Substitutions in a minibinder against a fungal RNase III domain

The target was an RNase III domain-containing protein from Orbiliaceae, possibly a single domain of it, and the binder had 64 residues. All structures and binding outcomes here were computed, not measured.

Target sequence: MAKVVNIQKIQNAIGYVFKSNTLVEEALESTGHARLVSGKGDGHRRLASLGDKVLGLVQIDQWYGTQQTRGIADVLLKDNVTNRRLQECADQLGITSEILVAPEQAYLHLQGGQIGRVTSASAVEALLGAVWLDSNRDFEQVKKVVCKLGIMDNES

Starting design: DREEKLEEIRDYMRAIIRFAKENPGVDRERSRRIYKLFRKLAEELGSTEEVDRLLREFREFLSQ

A model of the two together, with the target as the first chain:
């Protein structure tokens, strides 16, 4: 049997309780795992695509309120910067250990190394996509999750 | 901890072997590399009988 995702750990980490465990399980299965281990489609790829746009909406919404220039928004939304931050969040919150990864990445992680940045970032984005769908597109709930992840500063 | 890591190796090995048997077009060179990685890790951890059996099963499959 393939590794089982600890859904309660994920819910605690992101501050959201899913109605559907299926969405959480899909979000945490990387494409490499789906294609080589489970045989179940493309894993979290579609959810990550959705979550990428949801995250972008949260970020641009916050930027608009700051009165900062569009150039600053472009920097904030640059994929490389965002992916690095998403991987850091996954590591800090214990999400990384629950990601179902390709066998080569599992080896690296078991040796104490990092899994691929794109894999980590995609899993976090996929979780945001899952929250968006599970919450029935509740933007305020997604913003709370993004803040809990530490991608954006908490409002004070 | 050692036992959790060996359980993960076991679970991956079971799934990979099943997938390879069900899919004749599997990339055998990549599969051999995966086998070597997990064998090395299992040896470093102090493997179990079950993990060793799965590693032998996979190696035998890949030798066909």
């Amino acid at each position: 049997m393939a590794k089982v995702v600890n859904i309660q750990k994920i819910q605690n980490a992101i501050g959201y309780v899913f109605k559907s465990n299926t969405l959480v399980e899909e979000a945490l299965e990387s494409t490499g795992h789906a294609r080589l281990v489970s045989g179940k489609g493309d894993g979290h790829r579609r959810l990550a695509s959705l979550g990428d746009k949801v995250l972008g909406l949260v970020q641009i919404d916050q930027w608009y309120g700051t009165q900062q220039t569009r150039g600053i928004a472009d920097v904030l939304l640059k994929d490389n910067v965002t992916n690095r931050r998403l991987q850091e969040c996954a590591d800090q919150l214990g999400i990384t250990s629950e990601i179902l990864v390709a066998p080569e990445q599992a080896y690296l992680h078991l040796q104490g190394g990092q899994i691929g940045r794109v894999t980590s970032a995609s899993a976090v984005e996929a979780l945001l996509g899952a929250v968006w769908l599970d919450s029935n597109r509740d933007f305020e709930q997604v913003k709370k999750v993004v803040c809990k992840l530490g991608i954006m500063d908490n409002e004070s | 901890d050692r036992e959790e890591k060996l359980e993960e190796i076991r679970d991956y090995m079971r799934a990979i072997i099943r997938f390879a048997k069900e899919n004749p077009g599997v990339d055998r060179e990549r599969s051999r590399r995966i086998y070597k990685l997990f064998r090395k890790l299992a040896e470093e951890l102090g493997s179990t009988e079950e993990v060793d059996r799965l590693l032998r099963e996979f190696r035998e499959f890949l030798s066909q």

The binder laid two helices against the target. From helix 1, K5 and E8 met target L110, Y12 sat among target H33, V37, P103 and A106, I16 touched target P103, and F19 lay against target L36 and G39. From helix 2, R30, I34, L37, F38 and L41 followed the target helix running through P103, E104, Y107 and L110. Each candidate was built on the running best, initially this design.

The first candidate combined Y12W, R14E and L37F. Besides its packing, Y12 had hydrogen-bonded to the backbone of target V101; R14 had grazed target M1, and L37 had rested on target E104 and Y107. Taken together, the three appeared to strongly disfavor predicted binding. No reliable pose emerged. Two larger side chains may have crowded the interface, but the blame could not be divided.

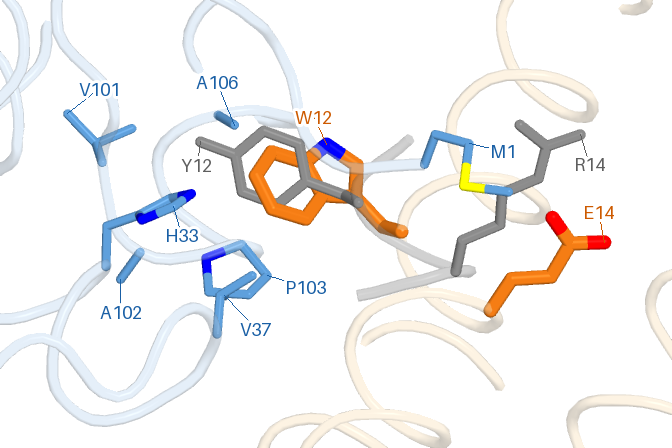
Y12W and R14E near target M1, H33, V37 and P103, with old side chains gray, new ones orange and target residues blue. Here and below, any dashes link polar atoms that lie close in one sampled model; the description keeps to bonds found in a majority of the models.

L41F changed the helix 2 leucine that lay on target Y107 and L110. Against the running best, it was predicted to leave a far poorer binder. The complex could not be modelled with confidence, perhaps because a rigid ring did not fit the leucine's space.

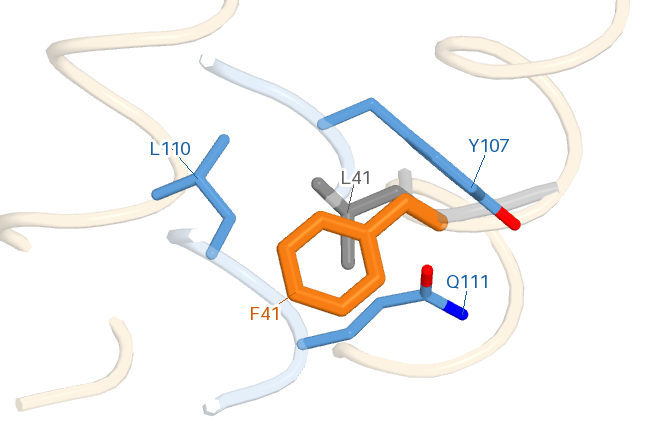
L41F with target Y107, L110 and Q111.

I34Q replaced an isoleucine packed against target P103 and E104. For binding to the target, it was predicted to be very detrimental. The binder found no dependable placement. A polar amide was probably a poor cover for the nonpolar proline ring.

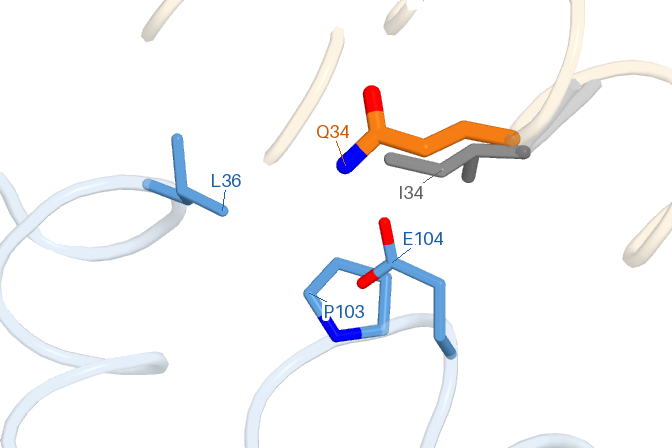
I34Q laid onto the earlier pose, with target L36, P103 and E104.

F38W enlarged the helix 2 ring touching target P103 and Y107. Summed up briefly, the prediction was much worse. Tryptophan kept both partners and added target A106 and L110, while binder D11 settled against target M1. These extra contacts did not explain the loss, though the bulkier ring may have strained the fit.

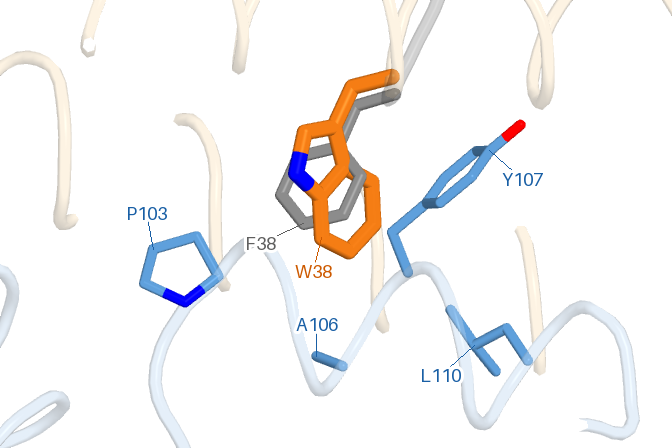
F38W with target P103, A106, Y107 and L110.

F38L put a smaller, aliphatic side chain in place of the same ring on target P103 and Y107. Taken on its own, it appeared to weaken predicted binding sharply. No trustworthy pose remained. With both larger and smaller replacements losing, the site seemed to need phenylalanine's particular size and flat face.

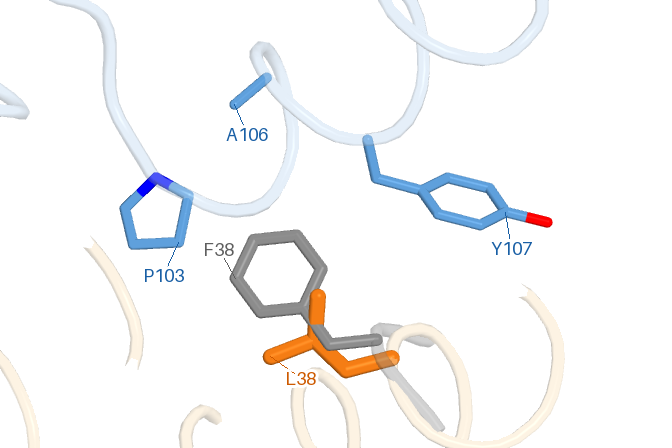
F38L laid onto the earlier pose, with target P103, A106 and Y107.

L41R brought a charge to the leucine's spot on target Y107 and L110. Against the running best, the predicted result was a much poorer binder. Its placement was uncertain, and a long, charged side chain plausibly suited this hydrophobic patch badly.

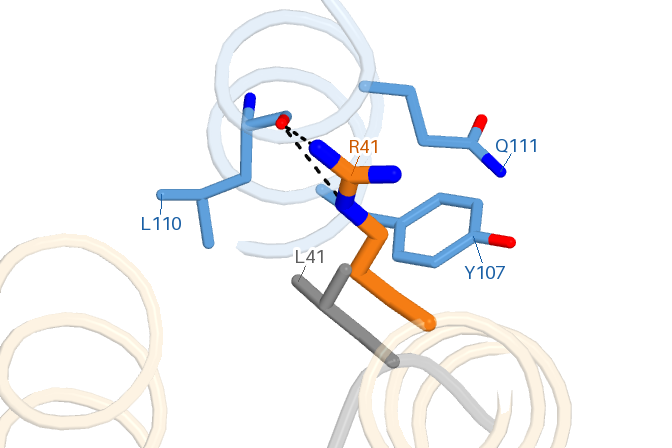
L41R with target Y107, L110 and Q111.

F19Y added a hydroxyl to the helix 1 ring that met target L36 and G39. For binding to the target, it was computed to be highly detrimental. Tyrosine retained those neighbors and also reached target S38, so lost contacts were not the explanation. The hydroxyl may have been confined without a hydrogen-bond partner.

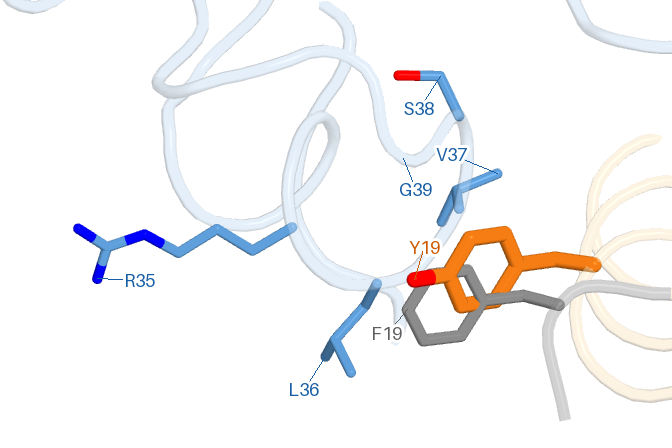
F19Y with target L36, S38 and G39.

D11F replaced a helix 1 aspartate that only brushed target M1. If I had to sum up its predicted effect in a word, it would be worse. The ring packed against target A2, K3 and V37, but nonpolar contact alone apparently did not pay for the change.

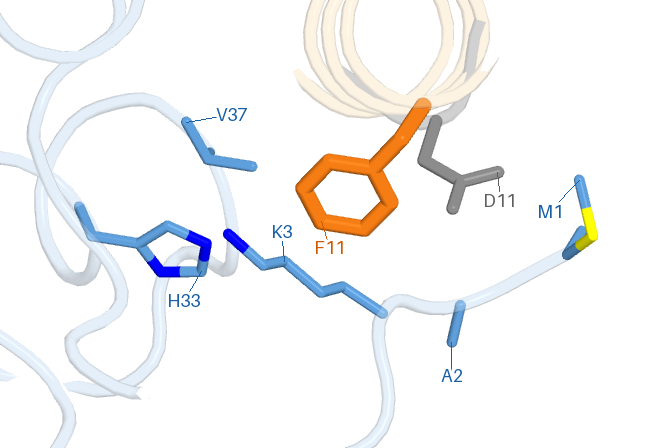
D11F with target A2, K3, H33 and V37.

Next came D11K, R30E and I34M together. D11 had skimmed target M1, R30 had touched target L36 and formed a salt bridge with target E104, and I34 had covered target P103 and E104. As a set, they appeared to disfavor predicted binding heavily. No convincing pose was found. R30E would set like charges against each other at target E104, a plausible cause that was never isolated.

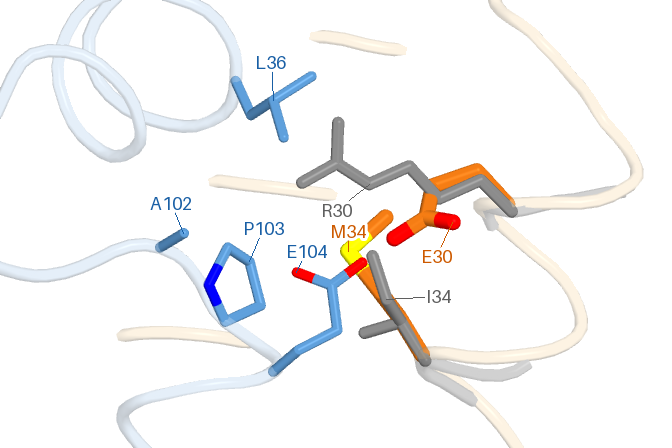
R30E and I34M laid onto the earlier pose, with target L36, P103 and E104.

L41V shortened the side chain resting on target Y107 and L110. Against the running best, it was predicted to leave the binder far weaker. Again the pose was unreliable. Valine has less reach and is less comfortable in a helix; alongside L41F and L41R, this suggested a need for leucine's shape as well as its hydrophobicity.

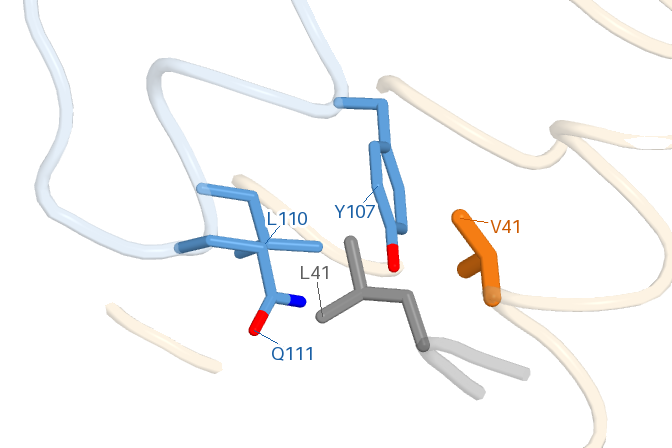
L41V with target Y107, L110 and Q111.

Another candidate joined Y12V, F38A and L41F. The old residues had met the target around H33, V37 and P103, at P103 and Y107, and at Y107 and L110, respectively. For binding to the target, the trio was predicted to be severely detrimental. It gave no credible pose. Two central rings were gone, and L41F had already lost badly alone.

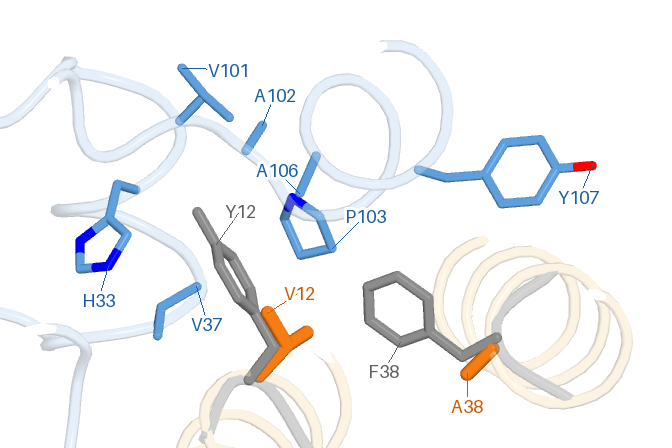
Y12V and F38A laid onto the earlier pose, with target H33, V37, P103 and Y107.

D11Y revisited the aspartate that had lightly touched target M1. In a word, the prediction was better, and this became the running best. Tyrosine packed on target A2, K3 and V37, as phenylalanine had, but also hydrogen-bonded to target H33. Since the two rings differ only by a hydroxyl, that bond was the likely advantage.

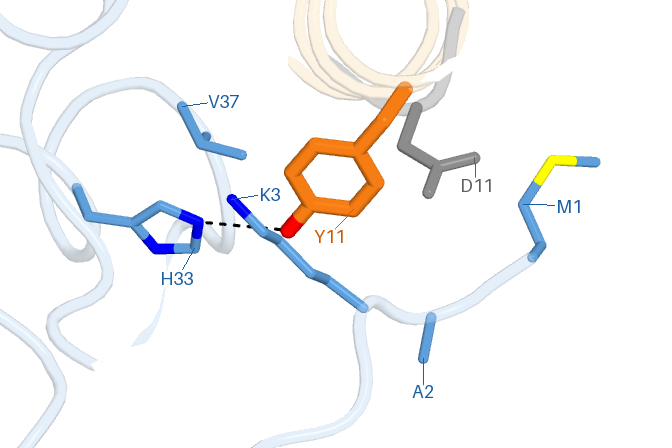
D11Y with target A2, K3, H33 and V37.

A15R, F19N and L37M were then added together. A15 had hardly reached target V37, F19 had lain on target L36 and G39, and L37 now touched only target Y107. Taken together, they appeared to favor predicted binding, and all three were carried forward. R15 packed on target V37, and M37 spanned target E104 and Y107. N19 stayed against target G39 and hydrogen-bonded to the backbone of target R35 and L36, where a helix end plausibly offered free polar groups. No single substitution could be credited.

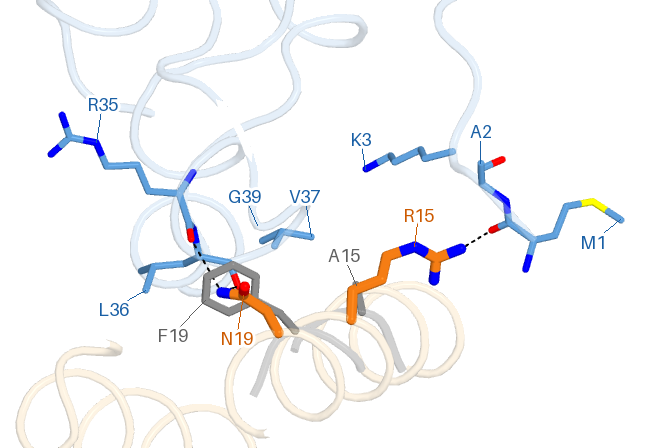
F19N and A15R with target R35, L36, V37 and G39.

E22R reversed the charge of a helix 1 residue with no lasting target contact. Against the running best, it was predicted to leave binding about unchanged, and it was not kept. Arginine also stayed clear of the target, which probably explained the indifference. Elsewhere, binder I16 picked up target L36 and V37, and binder R30 hydrogen-bonded to the backbone of target G32, with no evident benefit.

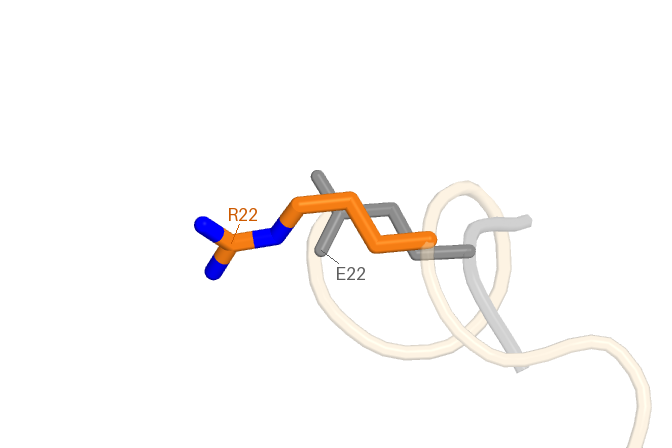
E22R, with no target residue close enough to be drawn.

Y12V was tried alone, removing the ring that sat among target H33, V37, P103 and A106 and bonded to the backbone of target V101. For binding to the target, it was predicted to be strongly detrimental. Valine retained only target P103. Tyrosine had apparently served as an anchor by bridging two stretches of the target.

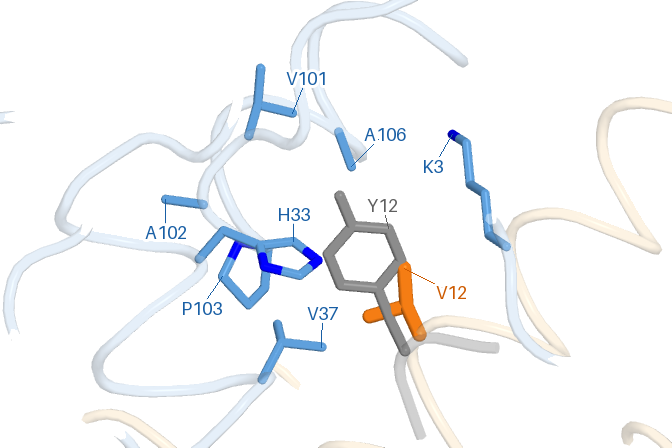
Y12V with target H33, V37, V101, P103 and A106.

N19Y replaced the asparagine that touched target G39 and bonded to the backbone of target R35 and L36. My one-word summary of the prediction would be worse. Tyrosine kept the contact with target G39 but lost the hydrogen bonding. Having also lost to phenylalanine, it seemed a poor fit here, with a hydroxyl that found no partner in either setting.

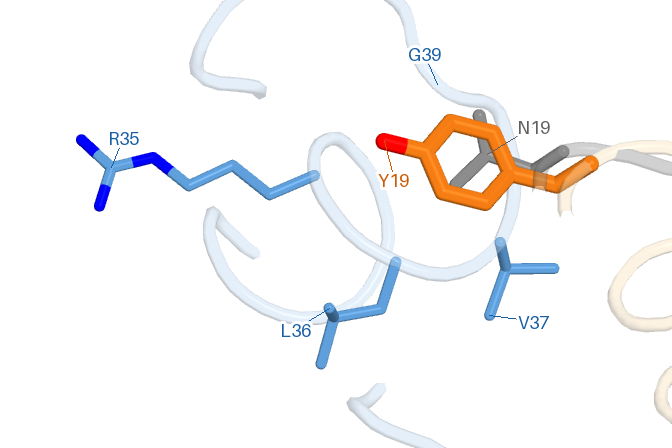
N19Y with target R35, L36, V37 and G39.

S31L changed a helix 2 serine that had no persistent contact with the target. Taken on its own, it appeared to favor predicted binding and was kept. Leucine only grazed target L36, while binder Y11 regained packing on target A2 and V37 that had lapsed since its introduction. So little direct contact hardly explained the gain; leucine's greater helix propensity may have steadied the binder.

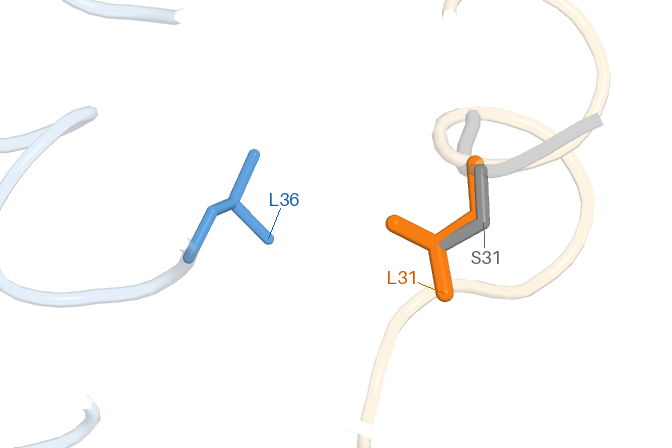
S31L with target L36.

That candidate was the overall best, carrying D11Y, A15R, F19N, S31L and L37M. It was predicted to bind far better than the start, with a confidently modelled interface that included a salt bridge from binder E8 to target K3.

Final design: DREEKLEEIRYYMRRIIRNAKENPGVDRERLRRIYKMFRKLAEELGSTEEVDRLLREFREFLSQ

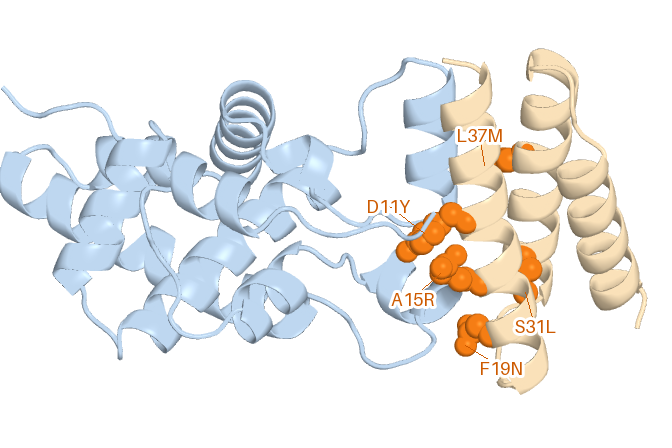
The final complex, with the target pale blue, the binder pale orange and side chains that differ from the start as orange spheres.

For this target, the predictions favored a closely fitted core on P103, Y107 and L110, supplied by binder Y12, I34, F38 and L41. Position 12 called for a ring that could also reach the backbone of target V101, 34 for a nonpolar side chain, 38 for phenylalanine and 41 for leucine. Every candidate that resized these residues or made them polar lost heavily. Binder R30 faced target E104, so a negative charge there looked best avoided.

The predicted gains lay around that core: tyrosine at binder position 11 bonding to target H33, leucine at 31, and, as a group, arginine at 15, a backbone-bonding asparagine at 19 and methionine at 37. The predictions argued against phenylalanine at 11, tyrosine at 19, and assuming that more contacts mean tighter binding.